Substitutions in a minibinder against a Bacteroidales amidase

The binder covers a surface built mostly of loops, with a few helical stretches, on an N-acetylmuramoyl-L-alanine amidase from Bacteroidales. This surface mixes positively charged side chains with polar and hydrophobic ones. Every structure and binding outcome described here comes from computational prediction, not from measurement.

Target sequence: MNTAVAATTKTHHNHQLITHQPKMQTIRKGSRGGDVATLQHALNLIADGIFGPITNEAVRDFQRSHNLAVDGIVGPKTWAALGIGSSPNPRRIDKIILHCSATPEGEDYTVDQIRQMHLARGFTDIGYHWYITRDGKIHKGRDEAKIGAHTTGQNSYSIGVCYCGGCPPRSVKNWANQGKDTRTAEQRAAIIRLCKELKSRYPSATLHGHNEFANKACPSFIVKNDPDLCAL

Starting binder, 84 residues: MKFTEDQQKFVDLRKEHPKPIYVPENYSEESVELLNSMAKKKGFDSFADLANSDGAKDALDAVYADLFVDNEDLMDKYVKELKK

This is the structural model for those sequences.
């Protein structure tokens, strides 16, 4: 539910929105000048243009209350949080990475159950952005604007999509250590539909499986060999 | 099974700083170096930049994910260590 992600649409408007907005310098304790005075005015300080100890503490208080790094350094992200200068762009997405939940064939798990498994492992939320139950329904995971927790080295610039399954039935000896392509017909259709929508939203993104980046069976098939996915 | 050197450094810094707030001068030089190196691998100039983008809580989660997400046994060990 993060409508602010749409920095791509904002465009607009009124004051300092556009192509010729002033660029604010990165400033810190010891800085002087008009950018410092602008900062001081935004923080309701005396705007003498001298970034001294009082200004430094006010910046640090602002950063703390806005969940920024509390370092006293006013760079583009602190300026944007003050409502001055351009908002940061949404994160760039270069890849869509398919996963399975590594759960036994025939057993369905809700998105909330997967979320609880990830919380128990120390994450702050489900690590995937999208999750697909065995009936083919698509459930939202982590907000697409947030960096995921699904693939070492790839989380920053990717969308993680997980389908429920990927292992043999629980009755199979050592089922948890084996991969099996358990996608239901409904899941296959949902994966295709979702990947097409994501590629429309992120036209430069390429489609991959988790096993391209880690020594794992996940997603328990090879995306490049899949006739419905390899050309997307 | 044992944590790698970087995993152990991350475990140690999270035990020392359990609140998800990033005040760089409160962290050791070694901890800041690890966090910065991980942020650079993610395409940020520093960990402060990552924390400014996503918030400190989510930035720490992102570093945790990069160090641990592909090893379930070590994630379980991490959780147990932090409960001590």
């Amino acid at each position: 539910m993060n409508t602010a992600v749409a920095a791509t649409t904002k465009t607009h408007h009124n004051h300092q929105l556009i192509t010729h907005q002033p660029k604010m310098q990165t400033i810190r304790k010891g800085s002087r000048g008009g950018d410092v005075a602008t900062l001081q005015h935004a923080l309701n300080l005396i705007a003498d243009g001298i970034f001294g100890p009082i200004t430094n503490e006010a910046v640090r208080d602002f950063q703390r209350s806005h969940n920024l790094a509390v370092d006293g350094i006013v760079g583009p992200k602190t300026w944007a949080a003050l409502g001055i200068g351009s908002s940061p762009n949404p994160r760039r997405i270069d890849k869509i990475i398919l996963h399975c939940s590594a759960t036994p064939e025939g057993e369905d798990y809700t998105v909330d159950q997967i979320r609880q498994m990830h919380l128990a492992r120390g994450f702050t939320d489900i690590g995937y952005h999208w999750y697909i139950t065995r009936d083919g329904k698509i459930h939202k995971g982590r907000d697409e604007a947030k960096i995921g927790a699904h693939t070492t080295g790839q989380n920053s610039y990717s969308i993680g999509v997980c389908y429920c399954g990927g292992c043999p039935p629980r009755s199979v000896k050592n089922w948890a250590n084996q991969g099996k392509d358990t996608r239901t017909a409904e899941q296959r259709a949902a994966i295709i539909r979702l990947c097409k929508e994501l590629k429309s939203r992120y036209p430069s993104a390429t489609l991959h499986g988790h096993n391209e980046f880690a020594n794992k069976a996940c997603p328990s098939f090879i995306v490049k060999n899949d006739p419905d996915l390899c050309a997307l | 099974m044992k944590f790698t050197e970087d995993q152990q450094k991350f475990v140690d810094l999270r035990k020392e700083h359990p609140k998800p707030i990033y005040v760089p001068e409160n962290y050791s030089e070694e901890s800041v170096e690890l966090l910065n190196s991980m942020a650079k691998k993610k395409g940020f100039d520093s960990f402060a930049d990552l924390a400014n983008s996503d918030g400190a809580k989510d930035a720490l989660d992102a570093v945790y994910a990069d160090l641990f997400v592909d090893n379930e046994d070590l994630m379980d060990k991490y959780v147990k260590e932090l409960k001590k």

Each design makes its substitutions in the best design so far and is compared with it.

1. Problem: What does D to M at position 54, in the binder's helix 3, do? Solution: Predicted affinity is about the same. D54 only grazes the target's K146 and I147. Methionine lays its hydrophobic chain against I147, but the binder's F44 loses its own contact there, so the two may offset each other. The starting design stays.

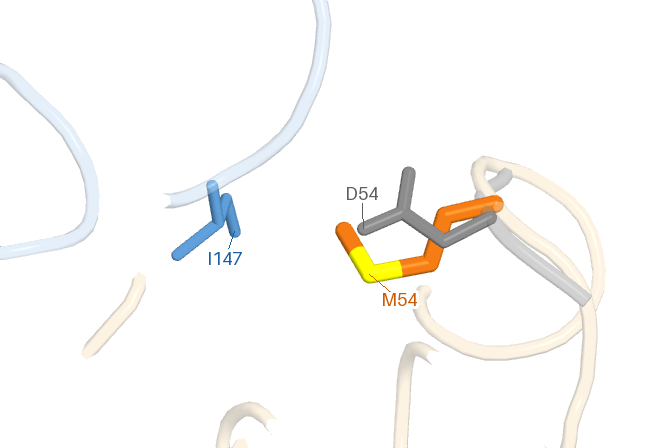
D to M at position 54 beside the target's I147, with the old side chain in gray, the new one in orange and target residues in blue. In every panel, a dashed line is a polar contact in that particular model; the text follows the consensus of the predictions, so the two can differ.

2. Problem: How do A to S at position 56, in helix 4, and V to L at position 79, in helix 5, fare together? Solution: The design ranks about level and is not kept. A56 hardly reaches the target's N67, whereas S56 hydrogen-bonds to the backbone of N67 and L68. Leucine rests on the target's R121 as valine does. Meanwhile the binder's F44 and Y64 lose packing on the target's I147 and R121, respectively, perhaps cancelling any gain.

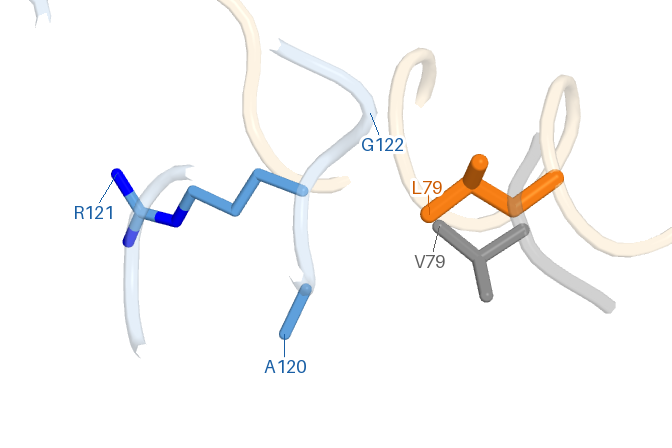
V to L at position 79, with the target's A120, R121 and G122.

3. Problem: What follows from A to S at position 51, in helix 3, with D to Y at position 76, in helix 5? Solution: The pair is predicted to boost binding and becomes the best design so far. Serine gives up alanine's steady contact with the target's A69. Tyrosine replaces a salt bridge to the target's R121 with a hydrogen bond to it and packing on A120 and R121. That broader contact may help, but neither substitution is tested alone, and some packing on the target's I147 and K77 disappears.

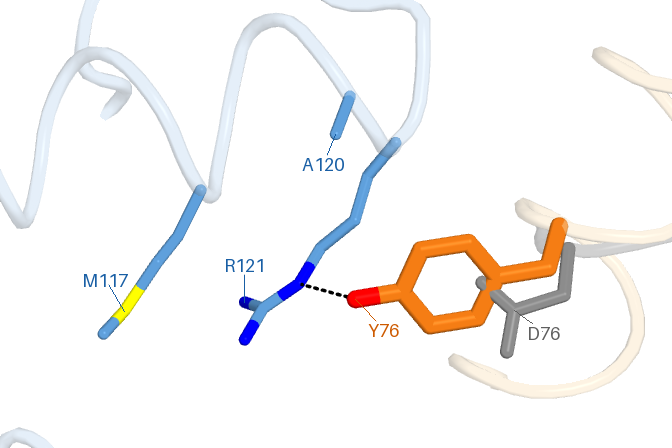
D to Y at position 76, with the target's M117, A120 and R121.

4. Problem: What is the effect of V to I at position 69, in the loop after helix 4? Solution: Predicted affinity is far lower, and valine stays. Both side chains sit among the target's F123, A149, H150, T151 and T152. Elsewhere, the binder's D61 gains packing on F123 and loses a hydrogen bond to the target's T124. These small changes hardly explain so large a drop; plausibly the pocket has no comfortable room for an extra methyl group.

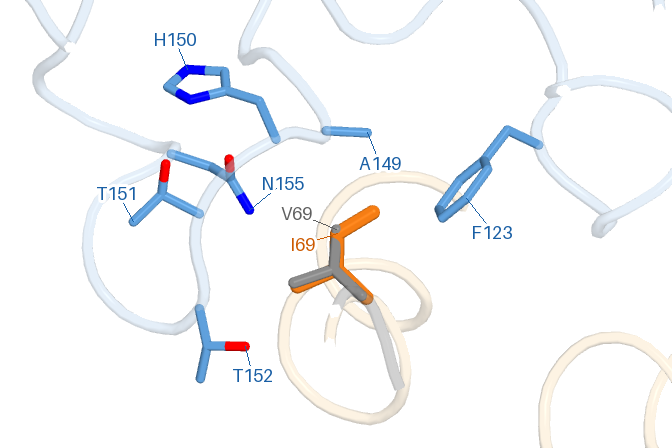
V to I at position 69, among the target's F123, A149, H150, T151, T152 and N155.

5. Problem: How does K to Q at position 57, in helix 4, compare? Solution: It is predicted to weaken binding and is dropped. Both side chains lie against the target's T124, but with glutamine the binder's D61 loses its hydrogen bond to the T124 backbone. The long, positive lysine may help position that aspartate, one helical turn away.

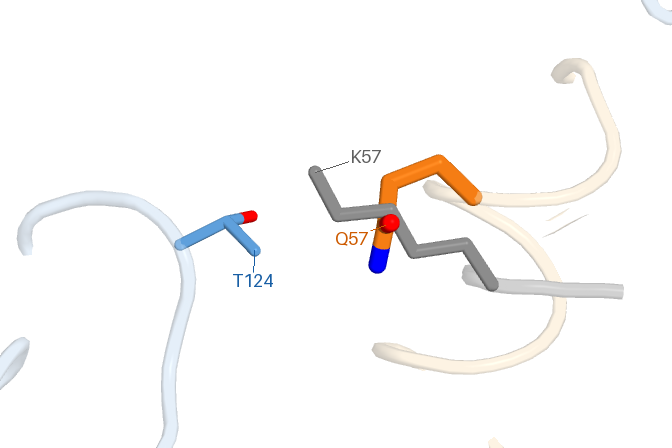
K to Q at position 57, next to the target's T124.

6. Problem: What happens with K to N at position 57, D to P at position 58 and Y to V at position 76? Solution: The design ranks far worse and is discarded. The model cannot place it reliably on the target, so its contacts are unknown. The replaced residues supply packing on the target's T124, a salt bridge to K146, and contacts with A120 and R121. Proline could also distort helix 4, but the blame cannot be assigned to one substitution.

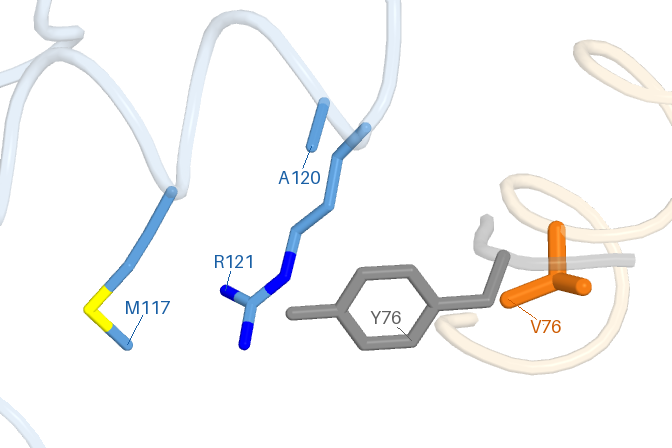
Y to V at position 76, with the target's M117, A120 and R121.

7. Problem: What does K to L at position 42, in helix 2, bring? Solution: Predicted affinity is higher, making this the best design so far. Lysine packs against and hydrogen-bonds to the target's S156, with a backbone hydrogen bond to Y157; leucine makes just a backbone hydrogen bond to S156. Farther off, the binder's D70 gains a salt bridge to the target's K216, its P24 meets the target's D71, and its D66 switches from the target's N155 to the G153 backbone. The benefit may come from this resettling, or from removing a positive charge near a positive surface.

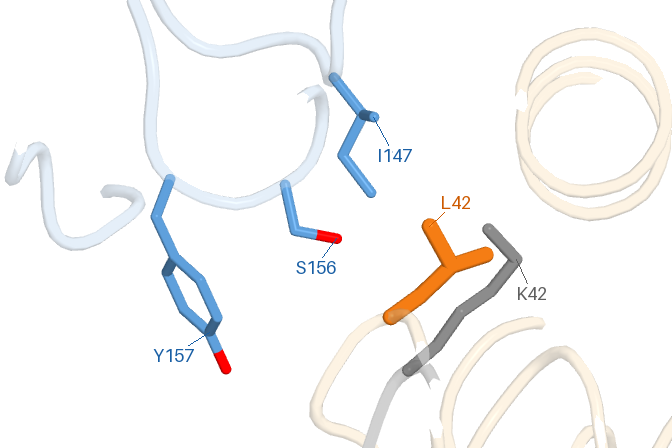
K to L at position 42, with the target's I147, S156 and Y157.

8. Problem: How does the binder respond to D to N at position 54, D to E at position 70 and Y to D at position 76? Solution: The combination is predicted to strengthen binding and is carried forward. N54, like the aspartate, barely meets the target. In the loop before helix 5, E70 retains bonds to the target's T152 backbone, H210 and K216, while adding packing on T152 and a backbone hydrogen bond with K216. D76 trades the tyrosine contacts for the original salt bridge to the target's R121. Glutamate's longer reach may suit its site, though no substitution can be credited alone.

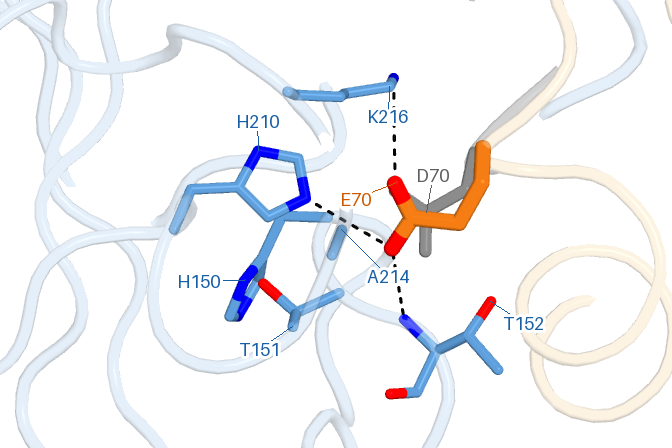
D to E at position 70, with the target's H150, T151, T152, H210, A214 and K216.

9. Problem: What comes of A to I at position 48, in helix 3? Solution: Predicted binding is essentially unchanged, so alanine stays. A48 just brushes the target's A69 and D71. With the bulkier isoleucine the binder shifts, and I48, Y22 and N52 all contact the target's H66. The shift seems to offer an alternative fit of similar quality.

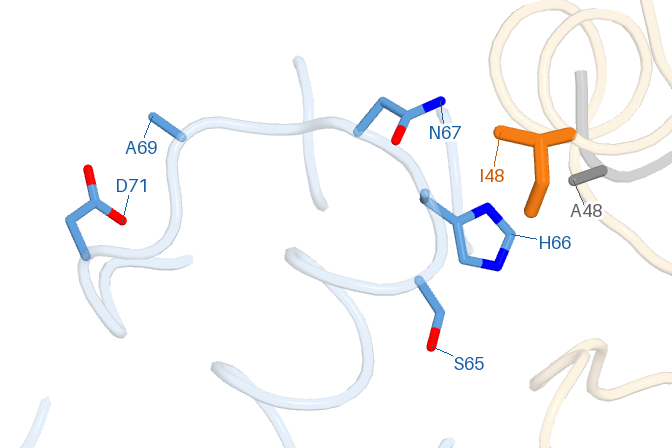
A to I at position 48, with the target's S65, H66, N67, A69 and D71.

10. Problem: Where do Y to T at position 22, in a loop, and V to D at position 79 lead? Solution: They are predicted to diminish binding sharply and are not kept. No dependable binding arrangement emerges. Beforehand, Y22 lies on the target's A69 and pairs backbones with V70, while V79 packs on the target's R121. Aspartate might seem a natural partner for arginine, but it removes a hydrophobic contact and adds negative charge near the binder's D76. Either substitution, or both, could be responsible.

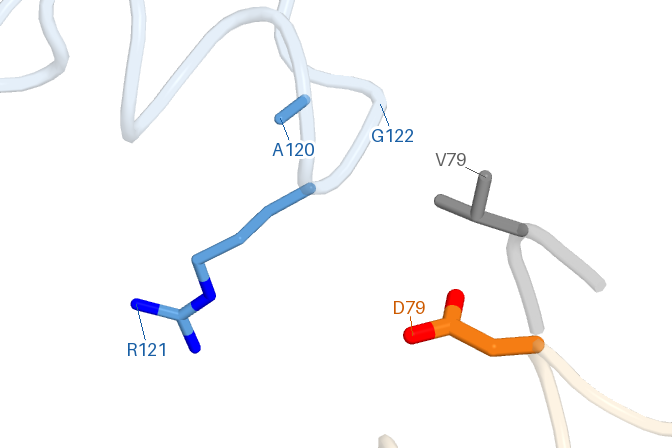
V to D at position 79, with the target's A120, R121 and G122.

11. Problem: What does L to F at position 50, in helix 3, change? Solution: The design ranks about the same, and leucine remains. L50 scarcely touches the target's I147; the larger ring packs against it, and the binder shifts. As in design 1, extra hydrophobic contact with I147 brings no predicted gain.

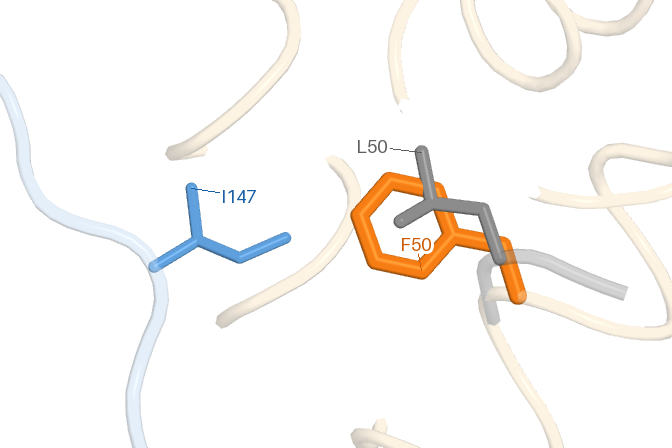
L to F at position 50, beside the target's I147.

12. Problem: How does Y to F at position 22 fare? Solution: Predicted affinity holds steady, and tyrosine is retained. Phenylalanine keeps both the packing on the target's A69 and the backbone hydrogen bond with V70, suggesting that the tyrosine hydroxyl contributes little.

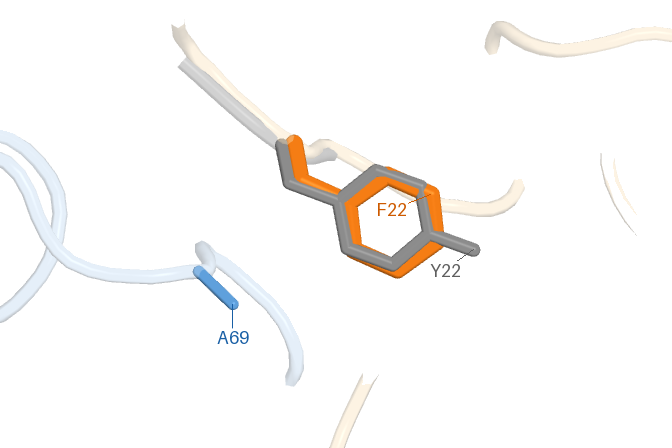
Y to F at position 22, beside the target's A69.

13. Problem: What if Y to F at position 22 comes with E to D at position 72, in helix 5? Solution: The ranking hardly moves, and neither is adopted. D72 keeps glutamate's packing and salt bridge with the target's R121, so the shorter acid appears adequate. F22 here has no lasting hold on the target's A69 or V70, which suggests these contacts are dispensable.

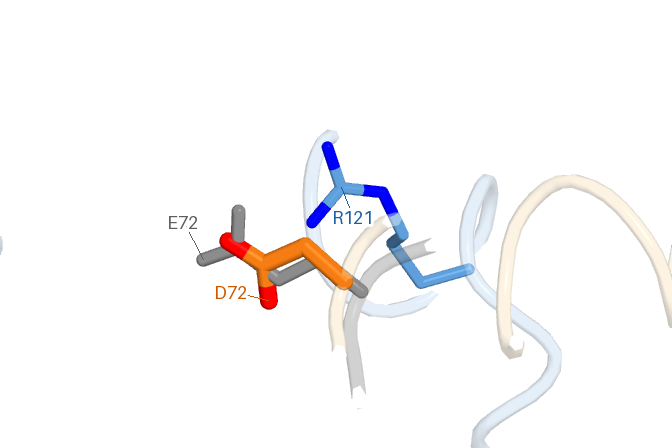
E to D at position 72, next to the target's R121.

14. Problem: What results from L to F at position 50, D to A at position 58 and E to K at position 72? Solution: The design ranks far worse and is set aside, with no trustworthy placement on the target. F50 alone is neutral in design 11, so suspicion falls on the other substitutions. Alanine cannot form D58's salt bridge to the target's K146, and lysine puts a like charge where E72 pairs with the target's R121. Their effects cannot be separated.

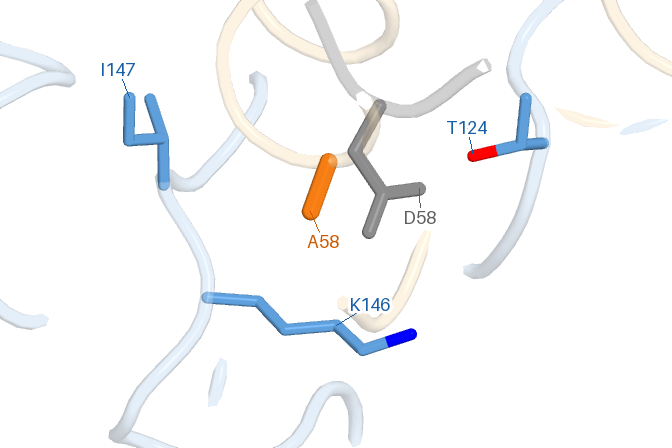
D to A at position 58, with the variant laid onto the earlier design's pose beside the target's T124, K146 and I147.

15. Problem: What is the effect of E to D at position 25, in a loop? Solution: Predicted affinity is similar, so glutamate stays. Either acid forms a salt bridge with the target's R60, suggesting that side-chain length matters little here. The binder's I21 gains packing on the target's R64 and V70, without apparent benefit.

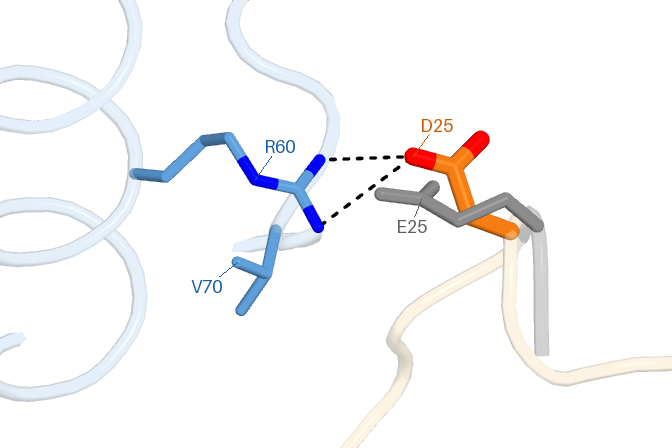
E to D at position 25, with the target's R60 and V70.

Design 8 is the best overall, ranking far better than the start. It carries K to L at position 42, A to S at position 51, D to N at position 54 and D to E at position 70, and its interface is predicted with confidence.

Final binder: MKFTEDQQKFVDLRKEHPKPIYVPENYSEESVELLNSMAKKLGFDSFADLSNSNGAKDALDAVYADLFVENEDLMDKYVKELKK

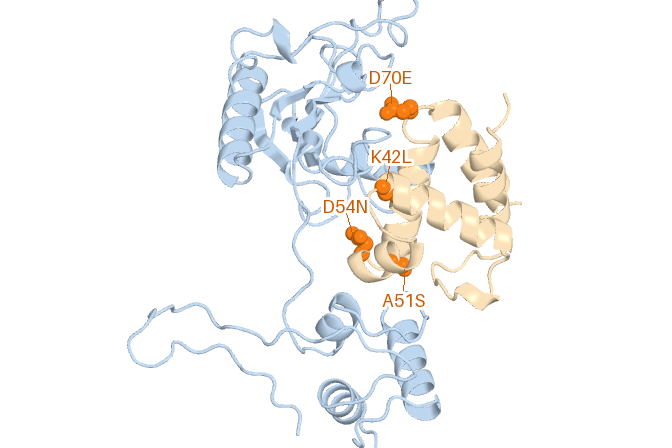
The whole final complex, with the target in pale blue, the binder in pale orange and side chains that differ from the start as orange spheres.

The predictions favor a binder that meets this target's positive residues with acids: E25 for the target's R60, D58 for K146, D61 for R142, E70 for K216, and E72 and D76 for R121. Aspartate serves about equally at binder positions 25 and 72, and tyrosine is workable at position 76. Within this charged rim, the binder's Y64, A65, V69 and M75 pack around the target's F123, while V79 lies along R121.

At the binder positions tested singly, the predictions favor valine over isoleucine at 69, lysine over glutamine at 57, and leucine over lysine at 42. Added bulk at 48, 50 or 54 brings no predicted advantage. Proline or alanine at 58, lysine at 72, aspartate at 79 and threonine at 22 are best avoided, with the caution that each is seen only alongside other substitutions.